# Mutational analysis of a minibinder against a bacterial SRPBCC domain-containing protein

The target was a bacterial SRPBCC domain-containing protein.

Target sequence: MMVNTHMNHGMLTATRDVAVDQQTAFDAWSLLEHRRKWFAGPGWTEIERAQDFRVGGSEVAHGAFPDGIETIYQARYHRIDNGHRLIYDFDMTVAGQPFSVSLASAEFTPGANGTVITYIEQGIFFAPEYDAESRAKGTEGLMDQFALYVSRAFT

Starting minibinder sequence: MSEKEKELERKLLKIKKFDNEEDKQKYLFKIMKKFPGSFFKMLRIVKKVFSDEERSFFYWVFFFIF

Computed backbone of the complex, before any changes:
């Protein structure tokens, strides 16, 4: 049992404009064949990914950092408005220990030259060294990777 | 702080010497491999010895997926 009982709560929002239509941006964000290309941090090596993309379905991303610590991301889909909105919860396990749980949404709306993606997350972070501000910094990096992937793959 | 933890801190601080993200990443991965199982210790050190702006690099690398 962890002796540390302090938990951080928080919320974060991140947006990006991408020069593709809403359906393309939605597919690139949501579907595993695209998601596995950008939803991966530096040095993280994939062990397993799986997706059952439907309301009541799930996603798994299991991998490891270079020091051998394994991470498991598990998500569950609550709402899929094709081309417009995705609502899901997810939890993270690091080295076999629960690390966080979050509720997330991604909305896809028209922008001046394509699509605006708005990602909003509410989370509970179990380690005292980690909070919503820390999560937001990583999320900005992932959003950059998403935008870059979309640019290279579809434009 | 243990001698191994002091060594880890000294090595992490050397990240400030690199001028591009790719070299910082390569160096950090080398340290991670040298100190297996040190993720939470690294996170603690980073919060202690780096500024908010400097910490963004580490949180990006450590945070992927979390």
């Amino acid at each position: 049992m962890m002796v540390n009982t302090h938990m951080n709560h928080g919320m974060l929002t991140a947006t990006r404009d991408v020069a593709v239509d809403q359906q393309t941006a939605f597919d690139a964000w949501s579907l595993l064949e695209h998601r596995r290309k950008w939803f991966a941090g530096p040095g993280w090596t994939e062990i397993e990914r799986a997706q059952d993309f439907r309301v009541g379905g799930s996603e798994v991303a299991h991998g490891a950092f270079p020091d051998g610590i394994e991470t498991i991301y598990q998500a569950r889909y609550h709402r899929i408005d094709n081309g417009h909105r995705l609502i899901y919860d997810f939890d993270m396990t690091v080295a076999g220990q629960p690390f966080s749980v979050s509720l997330a949404s991604a909305e896809f709306t028209p922008g001046a030259n394509g699509t605006v993606i708005t990602y909003i997350e509410q989370g509970i972070f179990f380690a005292p060294e980690y909070d919503a501000e820390s999560r937001a910094k990583g999320t900005e990096g992932l959003m950059d990777q998403f935008a870059l992937y979309v640019s290279r793959a579809f434009t | 702080m243990s001698e191994k933890e002091k060594e880890l801190e000294r090595k992490l601080l050397k990240i400030k010497k690199f001028d591009n993200e790719e070299d910082k990443q390569k160096y950090l991965f080398k340290i991670m491999k040298k100190f297996p199982g040190s993720f939470f210790k690294m996170l603690r050190i980073v919060k202690k010895v780096f500024s908010d702006e400097e910490r963004s690099f580490f949180y990006w690398v450590f945070f992927f997926i979390f």

All structures and binding effects described here came from computation rather than experiment.

## 1. Asp52Tyr

Asp52Tyr, in binder helix 4, left predicted binding essentially unchanged. The aspartate had lain near the like-charged target Glu133, whereas tyrosine hydrogen-bonded to Glu133 and packed against it and Lys137. Backbone hydrogen bonds to target Lys137 and Arg135 were lost, perhaps offsetting the gain. The starting design was retained.

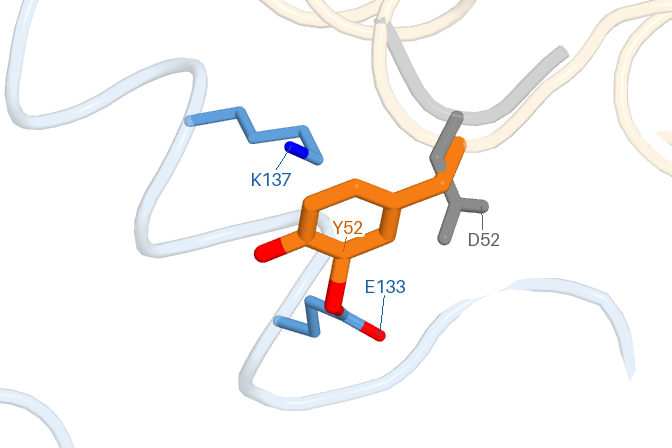
Asp52Tyr beside target Glu133 and Lys137, with the old side chain gray, the new one orange and target residues blue. Here and below, any dashes link polar atoms that lie close in one sampled model; only those that persist from model to model count as bonds in the text.

## 2. Phe62Leu, Phe63Ala and Ile65Pro

Together, Phe62Leu, Phe63Ala and Ile65Pro were predicted to boost binding greatly. At the end of helix 4, Leu62 packed against target Phe65, which the phenylalanine had only grazed. In the binder's tail, Ala63 exchanged target Tyr130 for Leu142 and formed a backbone hydrogen bond with Gly41. Pro65 kept target Phe39 and Trp44 while trading Thr71 and Met92 for Ala61 and Tyr73.

A less bulky, more rigid tail may have fitted this largely hydrophobic surface better, although no single mutation could be credited. This mutant became the best design so far.

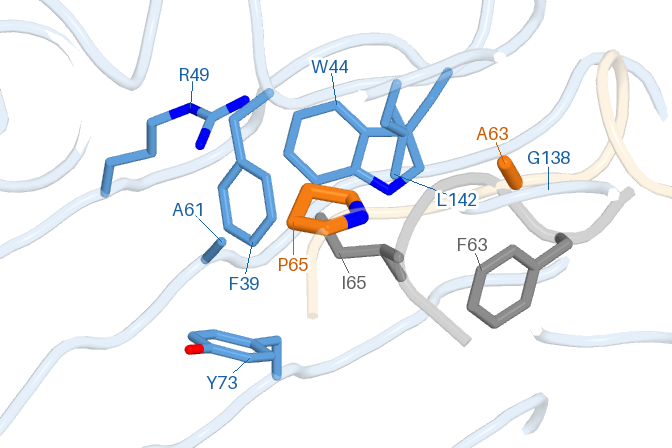
Ile65Pro and Phe63Ala with target Phe39, Trp44, Arg49, Ala61, Tyr73, Gly138 and Leu142.

## 3. Lys47His

Predicted binding was about the same with Lys47His in helix 3. The lysine's salt bridge to target Asp131 gave way to histidine packing against Glu129, suggesting that the bridge was dispensable. The mutation was not kept.

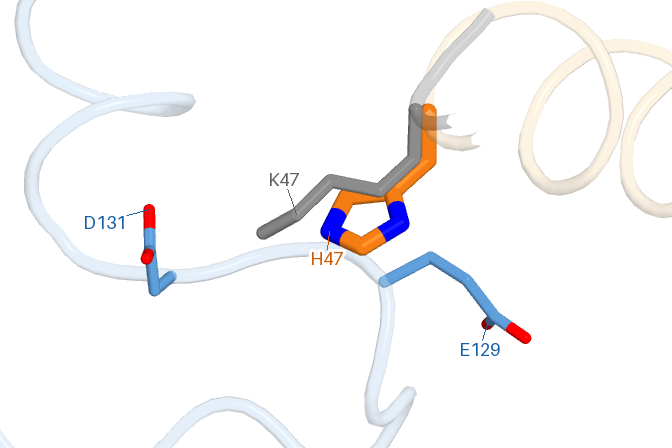
Lys47His near target Glu129 and Asp131.

## 4. Phe66Ser

Phe66Ser, at the binder's C terminus, was predicted to stabilize the complex. Phenylalanine had packed against target Phe39, Tyr73, Phe90, Tyr119, Thr139 and Leu142, whereas serine touched Phe90, Met92 and Arg135. Elsewhere, binder Arg44 gained a salt bridge to target Glu129, and binder Val61 a backbone hydrogen bond to target Gly43. The smaller residue may have let the rest of the binder settle more favorably. The mutation was carried forward.

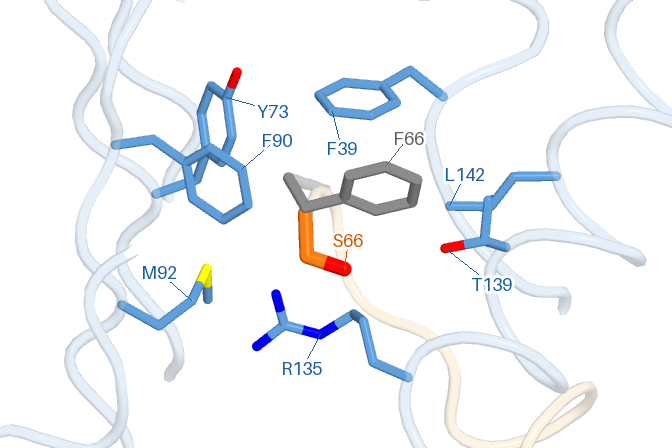
Phe66Ser among target Phe39, Tyr73, Phe90, Met92, Arg135, Thr139 and Leu142.

## 5. Met32Val

Met32Val, in helix 2, sharply reduced predicted binding. Methionine had lain across target Phe65, Pro66 and Asp67, but the shorter, branched valine did not reach Phe65. Binder Gly37 and Ser38 also lost their backbone hydrogen bonds to target Asp67, and binder Phe39 lost contact with target Phe65. Methionine therefore appeared to support a wider patch, and it was retained.

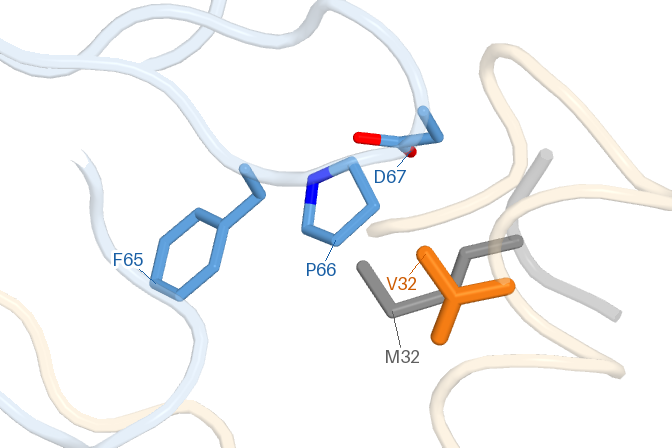
Met32Val against target Phe65, Pro66 and Asp67.

## 6. Lys33Arg

Lys33Arg, also in helix 2, made no appreciable difference to predicted binding. Both long, positively charged side chains rested on target Pro66, and the best design so far stayed as it was.

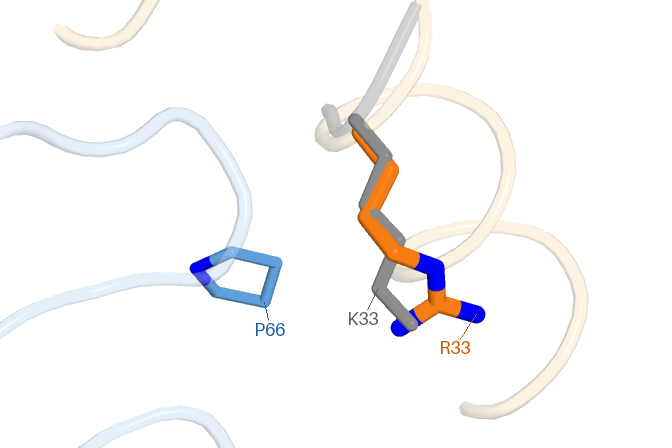
Lys33Arg next to target Pro66.

## 7. Trp60Val

With Trp60Val in helix 4, predicted binding held roughly steady. Tryptophan had covered target Gly41, Pro42, Gly141, Leu142 and Gln145, of which valine kept only Gly141. The contacts did not explain why so much packing could be spared. The mutation was not adopted.

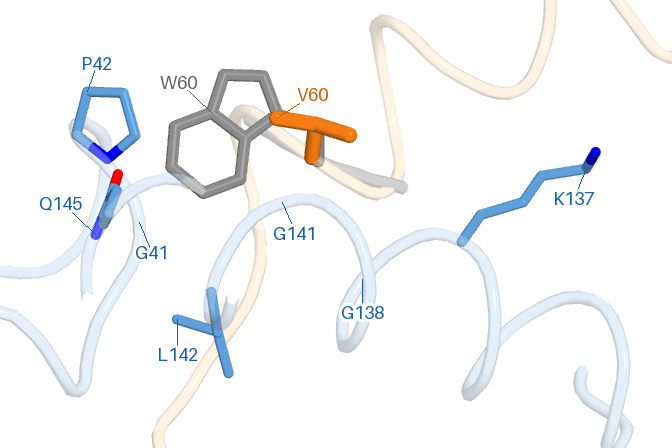
Trp60Val with target Gly41, Pro42, Lys137, Gly138, Gly141, Leu142 and Gln145.

## 8. Asp52Glu

Asp52Glu was predicted to be about neutral for binding. In the best design so far, the aspartate formed a salt bridge with target Lys137. Glutamate lost this bridge and stayed near the like-charged Glu133, but binder Ser56 gained a hydrogen bond to target Lys137, possibly compensating. Asp52 was kept.

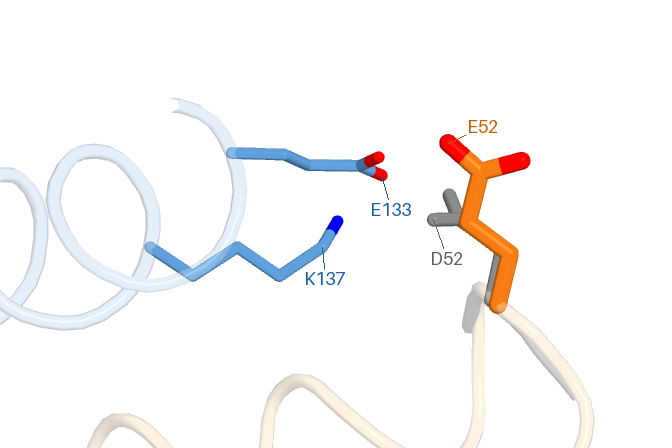
Asp52Glu near target Glu133 and Lys137.

## 9. Ser56His, Tyr59Ser and Pro65Val

The combination of Ser56His, Tyr59Ser and Pro65Val was predicted to destabilize the complex severely. In helix 4, His56 packed more fully against target Lys137, but Ser59 lacked the tyrosine's hydrogen bond to target Ser134. Val65 contacted target Phe65 and Thr71 instead of the proline's site around Phe39, Trp44 and Tyr73, and the salt bridge from binder Asp52 disappeared. Displacement of the tail was a plausible cause, but the mutations were not tested separately. All were discarded.

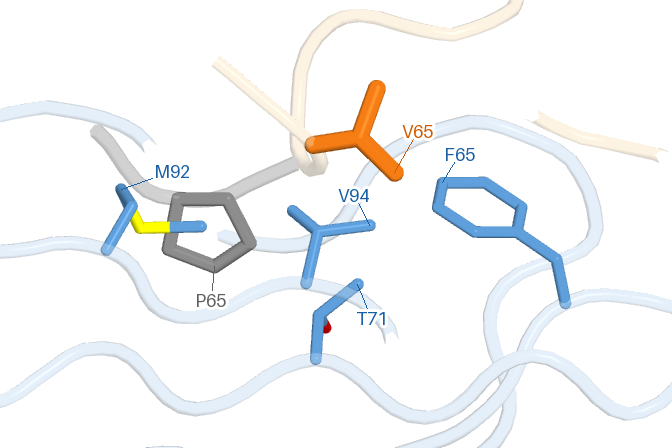
Pro65Val with target Phe65, Thr71, Met92 and Val94, the old binder being superimposed on the new pose.

## 10. Ser38Asn, Leu43Arg and Trp60Phe

Predicted binding was greatly reduced in the mutant carrying Ser38Asn, Leu43Arg and Trp60Phe. No reliable binding pose emerged, so new contacts could not be assigned. Previously, helix 3 had made a backbone hydrogen bond to target Asp67 through Ser38 and packed against target Glu129 and Tyr130 through Leu43. Since valine had been tolerated in place of Trp60, the helix 3 mutations were the likelier culprits, though this remained unproven. None was kept.

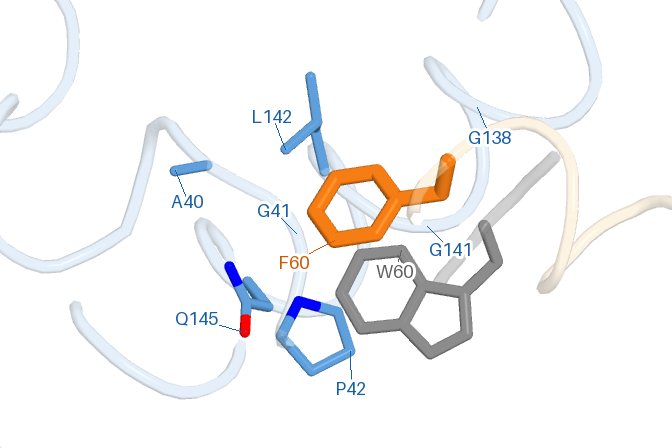
Trp60Phe, overlaid on the earlier design's pose, with target Ala40, Gly41, Pro42, Gly138, Gly141, Leu142 and Gln145.

## 11. Met32Arg

Met32Arg was predicted to diminish binding substantially. Arginine formed a salt bridge with target Asp67 but gave up Phe65 and Pro66. As with valine, binder Gly37 and Ser38 lost their hydrogen bonds, and binder Phe39 left target Phe65. A charge pair evidently could not replace this packing and backbone bonding, and Met32 remained.

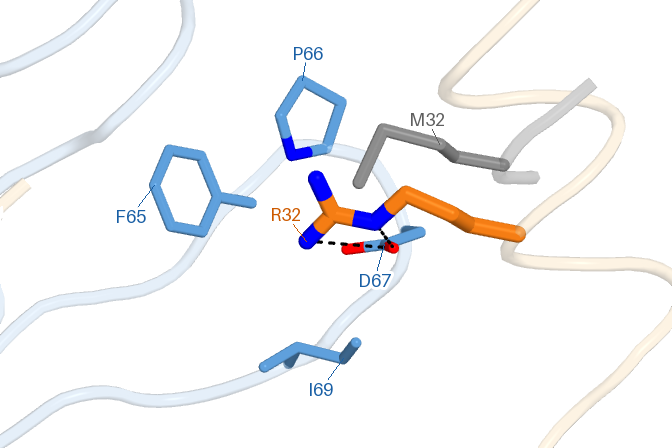
Met32Arg beside target Phe65, Pro66, Asp67 and Ile69.

## 12. Ala63Tyr, Pro65Leu and Ser66Met

Introducing Ala63Tyr, Pro65Leu and Ser66Met into the tail strongly reduced predicted binding. Tyr63 touched target Tyr130 but lacked the alanine's backbone hydrogen bond to Gly41. Leu65 moved from the proline's site to target Met92, while Met66 reached target Trp29, Phe39, Tyr119 and Leu142. Binder Gly37 and Ser38 again lost their bonds to target Asp67, suggesting that the combined bulk shifted the binder. The mutant was set aside.

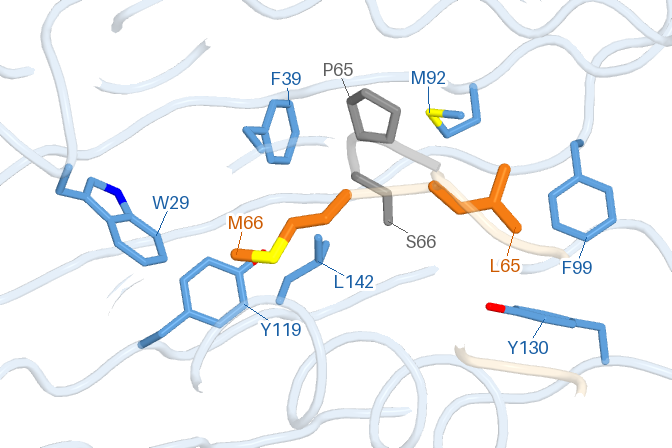
Ser66Met and Pro65Leu with target Trp29, Phe39, Met92, Phe99, Tyr119, Tyr130 and Leu142.

## 13. Val61Ala

Val61Ala, in helix 4, improved predicted binding. Valine had packed against target Pro42 and made a backbone hydrogen bond to Gly43, whereas alanine only brushed these residues and Phe65. Binder Ser56 and Trp60 gained packing with target Lys137 and Gly138, respectively, but binder Asp52 lost its salt bridge, Tyr59 its hydrogen bond and Leu62 its packing. These mixed changes did not clearly account for the improvement. The mutant became the best design so far.

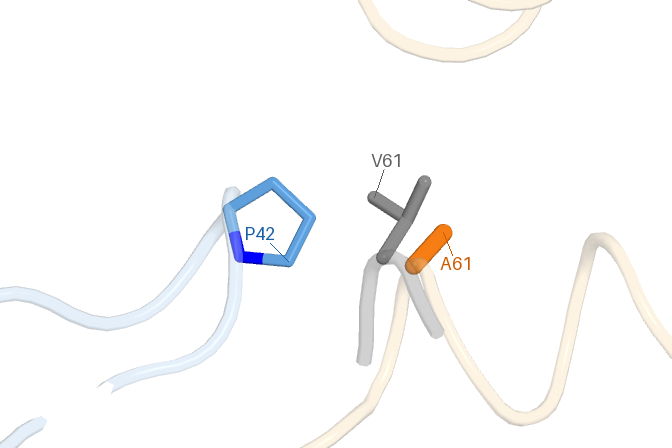
Val61Ala next to target Pro42.

## 14. Ser56Glu

Ser56Glu had little effect on predicted binding. Glutamate preserved the serine's contact with target Lys137 and added a salt bridge, whose benefit may have been offset by the cost of removing water from the charges. Ser56 was retained.

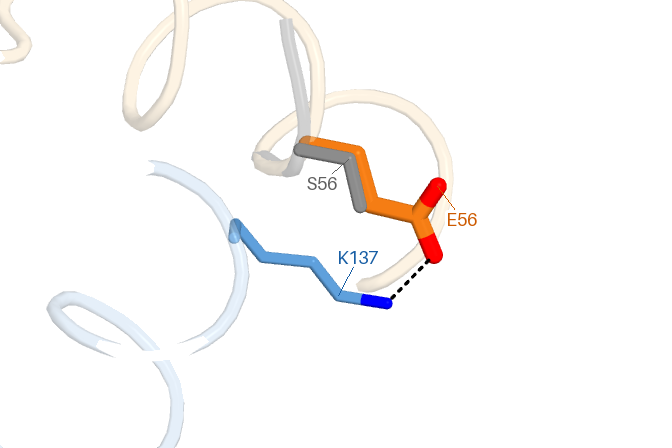
Ser56Glu beside target Lys137.

## 15. Lys33Arg

Repeated on the updated design, Lys33Arg again left predicted binding virtually unchanged. Arginine packed against target Pro66 as lysine had, and binder Leu43 gained contact with target Glu129 without evident benefit. The mutation was not carried forward.

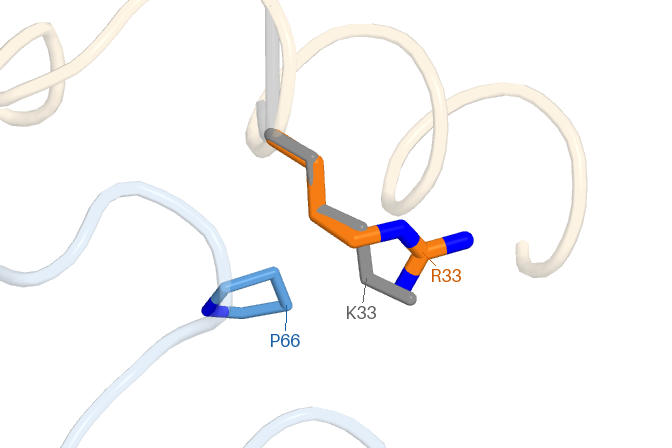
Lys33Arg against target Pro66.

## 16. Met32Lys

Met32Lys was predicted to destabilize the complex markedly. Lysine touched target Asp67 but not Phe65 or Pro66. Binder Gly37 and Phe39 lost backbone hydrogen bonds to target Asp67, and binder Phe29 parted from target Pro42. Lysine resembles methionine in length, so reach alone seemed insufficient without a nonpolar end. The mutation was rejected.

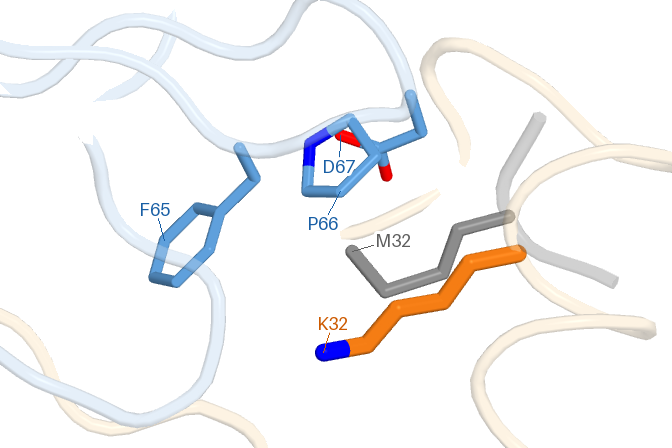
Met32Lys with target Phe65, Pro66 and Asp67.

## Final design and target preferences

The best design overall was mutant 13, which carried Val61Ala, Phe62Leu, Phe63Ala, Ile65Pro and Phe66Ser. Its interface was modelled with confidence, and its predicted binding was greatly improved over the start.

Final sequence: MSEKEKELERKLLKIKKFDNEEDKQKYLFKIMKKFPGSFFKMLRIVKKVFSDEERSFFYWALAFPS

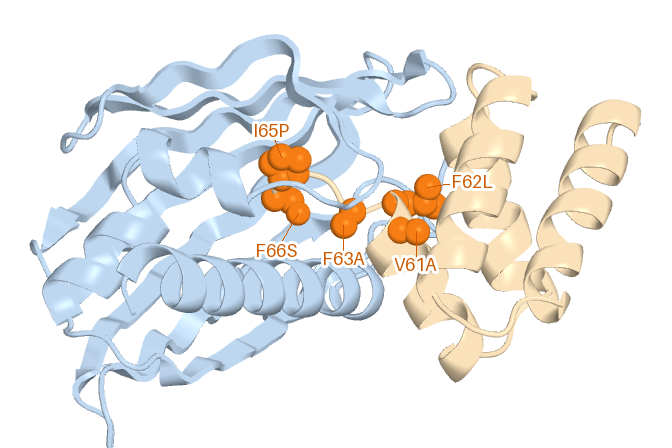
The final complex, with the target pale blue, the binder pale orange and side chains differing from the start shown as orange spheres.

The predictions favored a long, flexible, nonpolar side chain at binder position 32. Methionine there covered target Phe65 and Pro66, alongside backbone hydrogen bonds from binder residues 37–39 to target Asp67. Binder Phe39, Phe40, Leu43 and Phe64 supplied hydrophobic packing around target Val94 and Phe99, although their individual importance was not established.

Toward the C terminus, the predictions favored compact residues: Ala61 and Ser66, each supported by a single mutation, and Leu62, Ala63 and Pro65, supported as a group. Pro65 sat against target Phe39 and Trp44, and both combinations that replaced it fared poorly.

Changes at binder positions 33, 47, 52 and 56 offered no predicted gain, even with an added salt bridge, and the broad contact of Trp60 appeared dispensable. The changes to avoid were short or charged residues at position 32, added bulk across the tail and, more tentatively, altering Ser38 and Leu43 together.